# Tuning a helical minibinder against RuvC

The starting design was a 63-residue helical minibinder docked against bacterial RuvC, the crossover junction endodeoxyribonuclease that resolves Holliday junctions.

Target sequence: MLILGIDPGTQILGYSLLQYEPDAKPQLLLMDVLYLKRIAEFKLRLRKIFDSTLRIIDGYHPDHLAVEAPFVGKNVQSMLKLGKAQGVAIAAALSRDLSYSEYEPAAVKQRVTGNGVASKEQVASVVRSIFDIDSQPRYFDATDALSVAYACYLEQTDPLSDVRKQLRTASHKRPHRASWSDFVSQHPEMKT

Starting binder: PPEEYEIKREKAVEEGNYEKAAEIAMKQDDFVLAQIYLMKYKNPKKKELLEELRQIAEEKAEQ

The binder's third helix lay across target R55, I56, G59 and Y60 and reached the neighbouring strands at Y15, L30 and D32. Its fourth helix covered target Y35 and met the loop residues R138 and Y139. All structures and binding effects described here were computed, not measured. Each variant was compared with the working design, meaning the best one up to that point, and every change refers to the binder.

## 1. K60E

Binder K60, in helix 4, only grazed target R38. Glutamate in its place ranked about the same. E60 made a backbone hydrogen bond with R38 but no salt bridge, which may be why reversing the charge gained nothing.

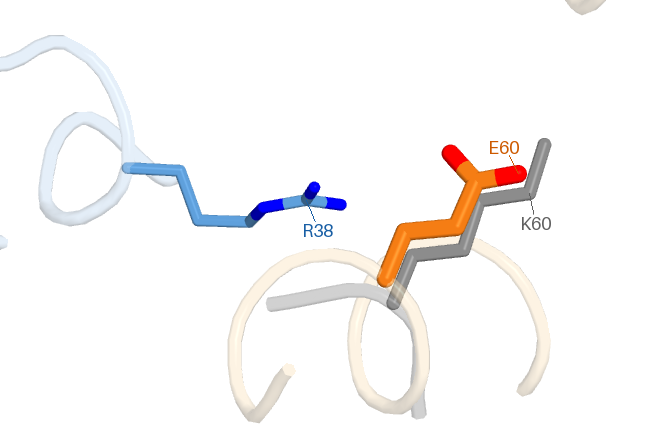
K60E beside target R38, with the old side chain in gray, the new one in orange and the target in blue. Here and below, any dashes link polar atoms that lie close in one sampled model; a bond that most other predictions lack is treated as absent in the text.

## 2. L33F

Binder L33, in helix 3, rested against target R55. With phenylalanine there, the design ranked far lower, and no reliable binding arrangement emerged. Leucine can nestle against the aliphatic stem of an arginine, whereas a rigid ring may not have fitted.

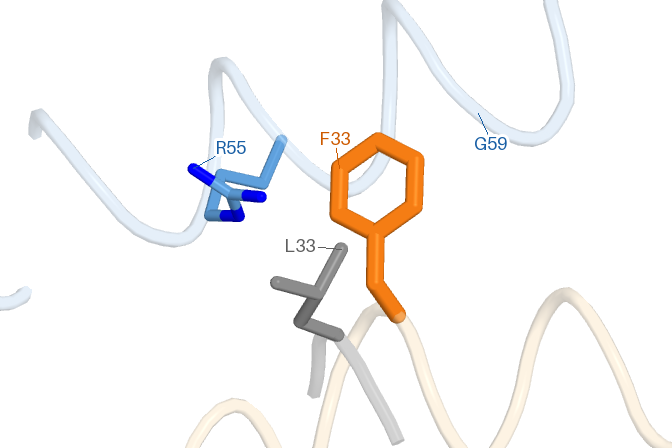
L33F with target R55 and G59.

## 3. Q35Y

Binder Q35, also in helix 3, hydrogen-bonded to target Y15, D32 and Y60 and lay against Y15 and L30. Predicted affinity was much lower with tyrosine, and the binder could not be placed with confidence. A glutamine amide both donates and accepts hydrogen bonds, and a bulky phenol probably could not reproduce that geometry.

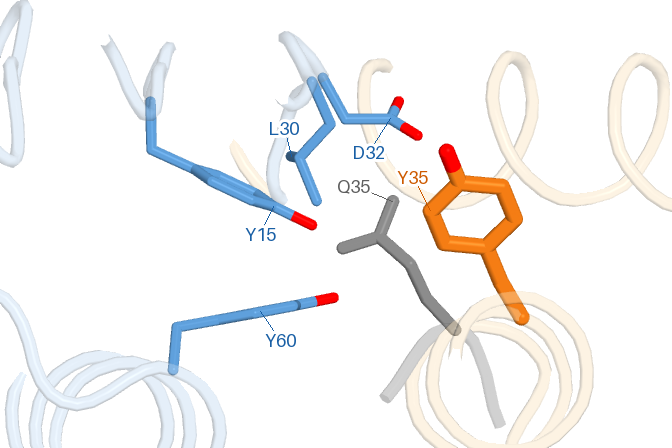
Q35Y laid onto the earlier design's pose, among target Y15, L30, D32 and Y60.

## 4. A57M + K60M

In helix 4, binder A57 touched target Y35, and K60 skimmed R38. The double methionine variant left the ranking essentially unchanged. M57 kept the Y35 contact and M60 settled against R38, but binder Q35 no longer leaned on target Y15, and binder E58 lost its hydrogen bond to target Y35. Gains and losses may have cancelled.

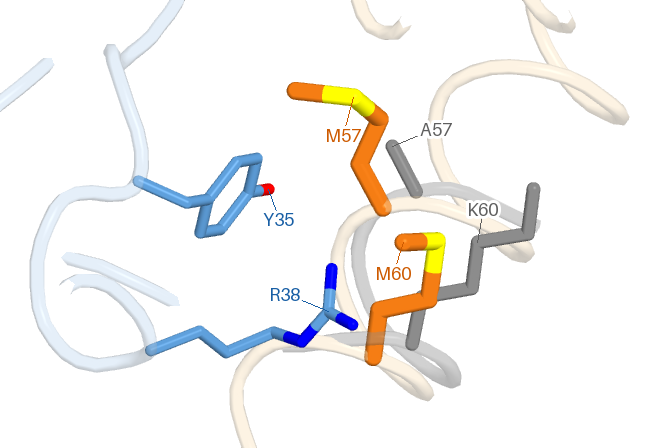
A57M + K60M with target Y35 and R38.

## 5. Q35D

This change put aspartate in place of the glutamine bonded to target Y15, D32 and Y60. The modelled interface deteriorated sharply, leaving no trustworthy pose. Aspartate is shorter, lacks the amide donor and would bring negative charge toward target D32. Together with the tyrosine result, this suggested that the site needed glutamine's particular reach and bonding pattern.

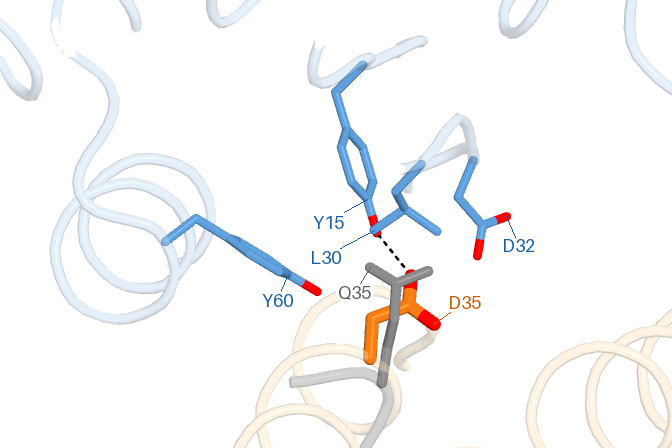
Q35D with target Y15, L30, D32 and Y60.

## 6. K8Y

Binder K8, in helix 1, had no consistent contact with RuvC. Tyrosine made no appreciable difference to predicted affinity. It did not engage the target either, as expected for a position away from the interface.

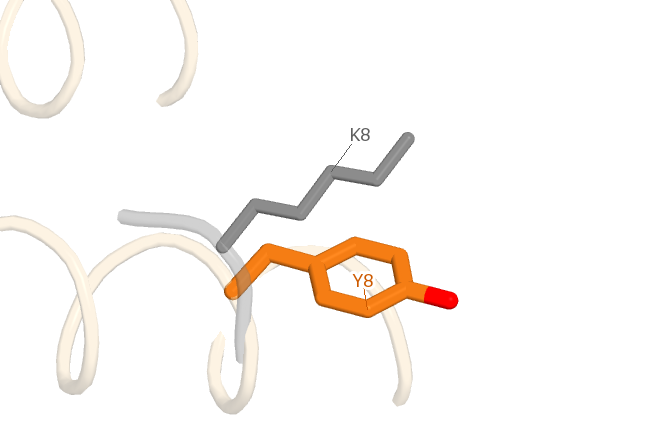
K8Y, with no target residue close enough to be drawn.

## 7. L33W + E62W

Binder L33 sat against target R55, while E62, near the end of helix 4, lay along target R138, formed a salt bridge with it and hydrogen-bonded to Y139. The variant ranked much lower and had no dependable docking position. A large ring at 33 may have crowded the site, and tryptophan at 62 could not supply a negative charge. The two effects could not be separated.

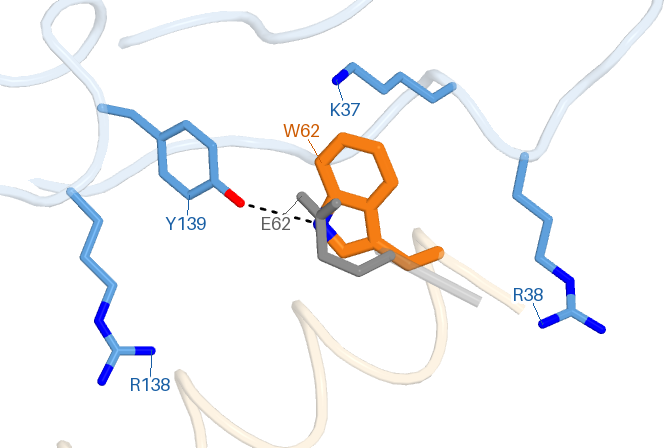
E62W with target K37, R38, R138 and Y139.

## 8. A61I

Binder A61, in helix 4, touched target Y35. Isoleucine ranked level with the working design. It contacted both Y35 and R38, but binder A57 and E58 lost, respectively, their contact and hydrogen bond with target Y35, and the salt bridge from binder E62 to R138 disappeared. The added bulk seemed to trade one set of interactions for another.

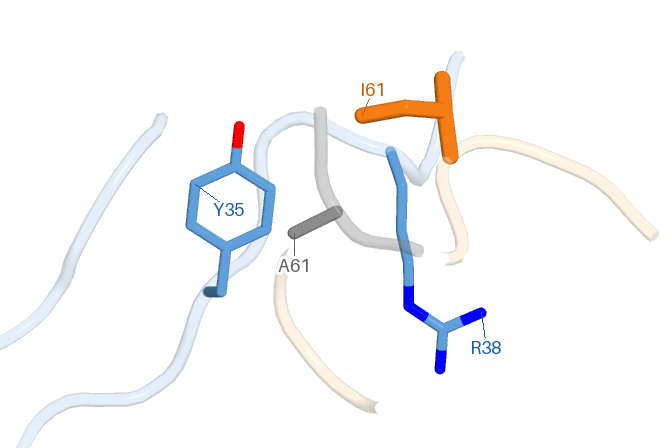
A61I with target Y35 and R38, the old binder laid onto the new pose.

## 9. M39V

Binder M39, in helix 3, spanned target L30 and Y60. Shortening it to valine gave lower predicted affinity. V39 still met target Y60 but no longer reached L30, so methionine's length was probably useful on this nonpolar patch.

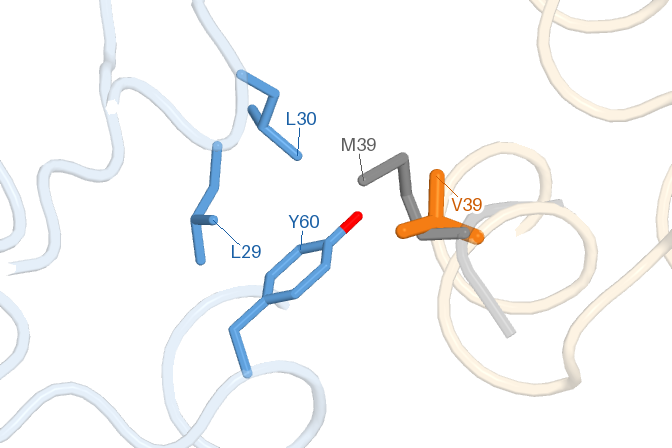
M39V with target L29, L30 and Y60.

## 10. R54I + E58Q

In helix 4, binder R54 formed a salt bridge with target D32. Binder E58 hydrogen-bonded to target Y35 and lay against Y35, R138 and Y139. Replacing both sent the design far down the ranking, without a credible complex. Each change removed a charge that complemented the nearby target surface, so either or both could have been responsible.

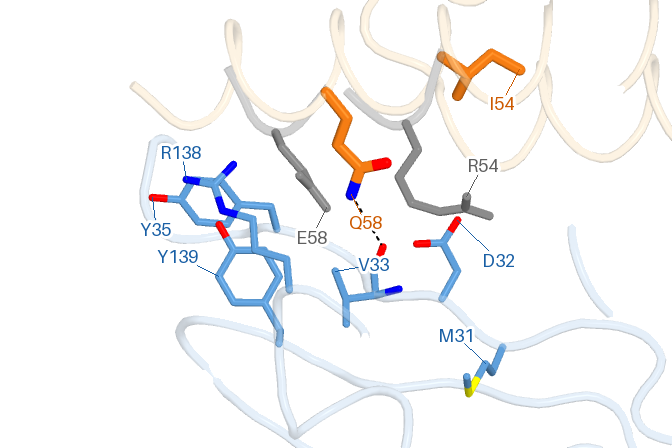
R54I + E58Q with target residues including D32, Y35, R138 and Y139.

## 11. V32A + L33H

Binder V32, in helix 3, nestled against target R55 and I56, and its neighbour L33 against R55. Predicted affinity was far lower for this variant, and its placement was uncertain. Alanine offered less nonpolar surface and histidine put another ring at 33, both plausible ways to spoil the fit on the target helix.

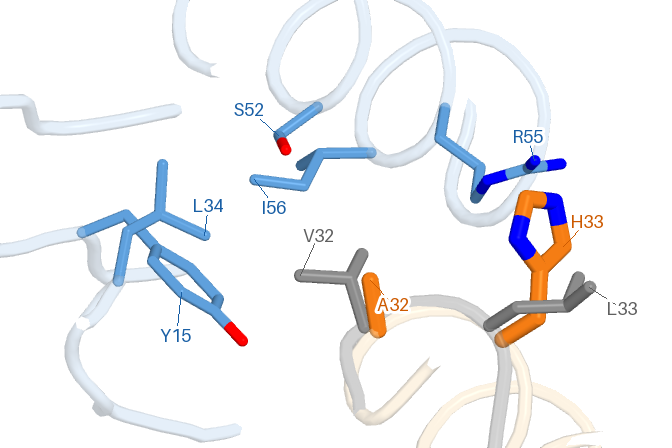
V32A + L33H laid onto the earlier design's pose, with target residues including S52, R55 and I56.

## 12. V32A + E58M

These changes replaced the valine touching target R55 and I56 and the glutamate among target Y35, R138 and Y139. The modelled interface deteriorated badly, and no convincing pose remained. Lost packing at 32 or lost polar bonding at 58 could explain it, but neither change was tested alone.

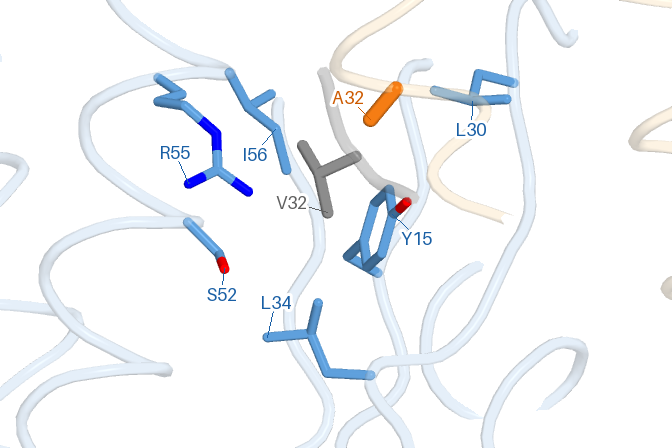
V32A with target residues including Y15, S52, R55 and I56.

## 13. L33G + R54T

Binder L33 contacted target R55, and binder R54 paired with target D32. The variant with these smaller residues ranked lower. G33 and T54 hardly reached their former partners, and binder E58 lost its hydrogen bond to target Y35. Thinner contact probably contributed, as may glycine's poor helix propensity. The penalty was milder than in any variant with a ring at 33, hinting that crowding there cost more than a gap.

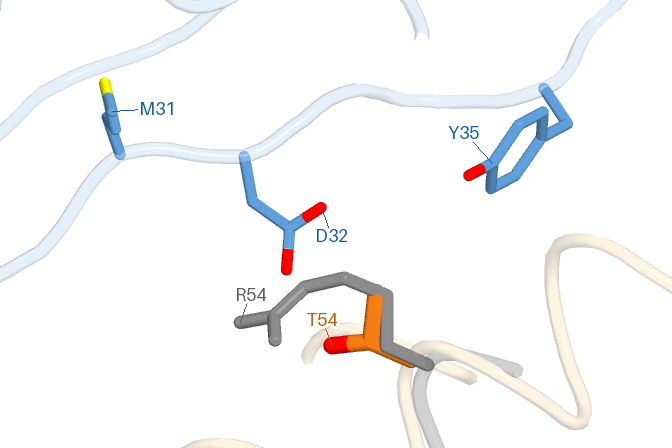
R54T with target M31, D32 and Y35.

## 14. I36V + A61N

Binder I36, in helix 3, touched target R55, G59 and Y60, while A61 touched target Y35. This pair ranked higher and became the working design.

V36 kept target G59 and Y60 but let go of R55. N61 stayed against target Y35 and added a hydrogen bond to the backbone of K37. Binder V32 exchanged its R55 contact for target Y15, and binder E62 lost its salt bridge to R138. The smaller valine may have let helix 3 settle, or asparagine may have secured helix 4 against the loop, but neither could be credited individually.

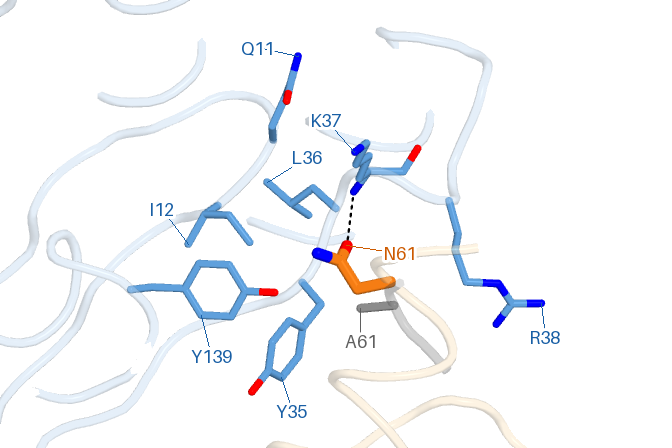
A61N with target residues including Y35, K37 and R38.

## 15. K60Y

In the new working design, binder K60 lay against target R38. Predicted affinity was higher with tyrosine, and this change was carried forward too.

The tyrosine kept that contact and added a backbone hydrogen bond with R38. Binder V32 moved from target Y15 to S52, while binder D29 lost a salt bridge to R38 and binder F31 lost contact with target D32. Glutamate had made a backbone bond and methionine a nonpolar contact without benefit, so the ring's broad face against arginine may have mattered, although those variants had a different background.

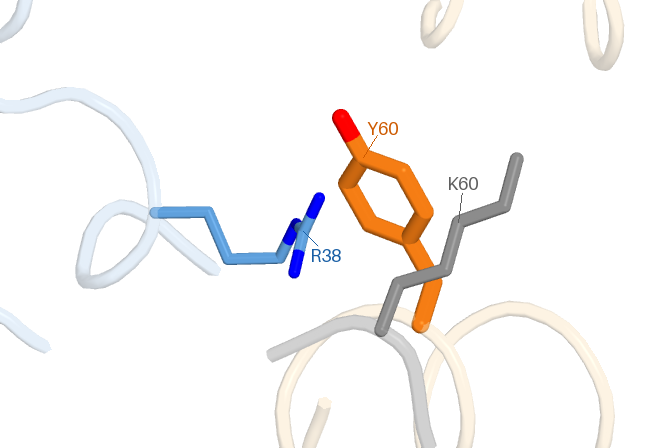
K60Y beside target R38.

## 16. D30E

Binder D30, in the loop before helix 3, formed a salt bridge with target R55. Lengthening it to glutamate left the ranking much as it was. E30 preserved the bridge, though binder V32 lost touch with target S52. Either acid apparently had suitable reach.

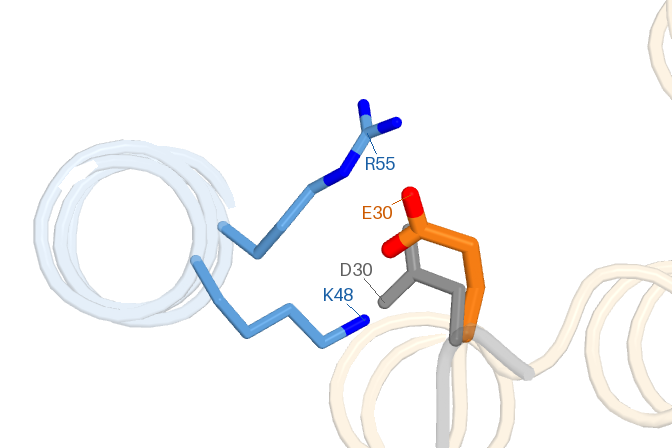
D30E with target K48 and R55.

## 17. L33F

Binder L33 still rested on target R55 when phenylalanine was tried in the updated working design. The variant ranked far lower, once more without a reliable pose. The accepted changes, including the smaller neighbour V36, apparently had not made room for a ring.

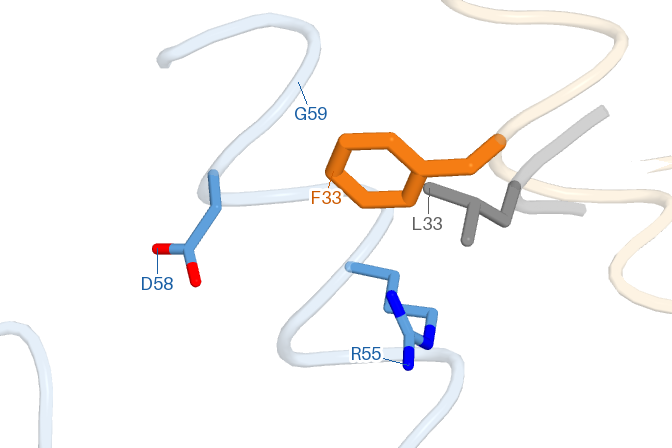
L33F with target R55, D58 and G59.

## 18. E62I

In the working design, binder E62 again formed a salt bridge with target R138. Isoleucine gave much lower predicted affinity.

I62 made no lasting target contact, and the binder shifted. Binder V32 regained target R55, and N61 touched and hydrogen-bonded to R38. However, binder Q35 lost its hydrogen bond to target Y60, binder A57 left target Y35, and the binder's Y60 lost its backbone bond with R38. Earlier variants had lost the salt bridge without penalty while retaining E62, so the acid's general attraction to this loop may have mattered more than one fixed pairing.

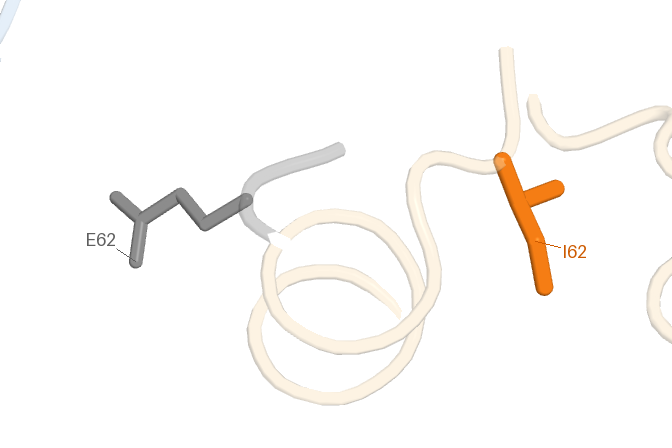
E62I, with the old binder laid onto the new pose and no target residue close enough to be drawn.

## What the predictions favored

The best design was variant 15, carrying I36V + K60Y + A61N. It ranked far higher than the start and had a confidently modelled interface.

Final binder: PPEEYEIKREKAVEEGNYEKAAEIAMKQDDFVLAQVYLMKYKNPKKKELLEELRQIAEEYNEQ

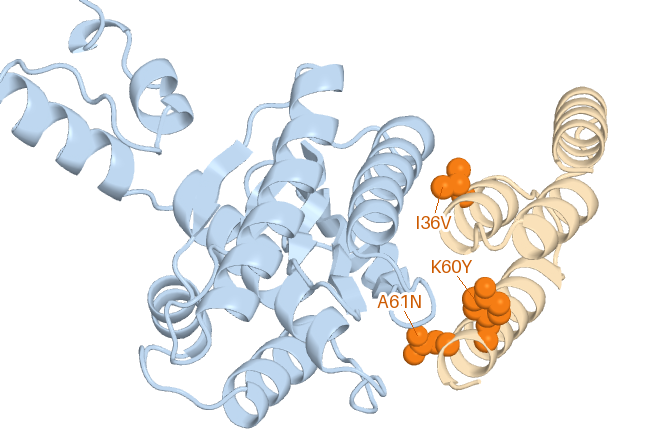
The final complex, with the target in pale blue, the binder in pale orange and the side chains that differ from the start as orange spheres.

Around binder helix 3, the predictions favored a close, mostly aliphatic fit: V32 against target S52 and I56, L33 against R55, V36 against G59 and Y60, and a long side chain such as methionine at 39. Binder Q35 supplied the polar anchor to target Y15, D32 and Y60, and either acid at binder position 30 paired with R55.

On binder helix 4, they favored tyrosine at 60 against target R38 and acids at 58 and 62 facing R138. A57 and N61 covered target Y35, with some tolerance for larger residues at both positions. The evidence for V32, V36, E58 and N61 came only from paired changes, and the model of the final design did not retain N61's bond to K37.

The predictions argued against rings at binder position 33, tyrosine or aspartate at 35, shortening 39 to valine, and hydrophobic replacements for E62. Binder R9 remained close to the like-charged target R55, a possible repulsion that no variant tested.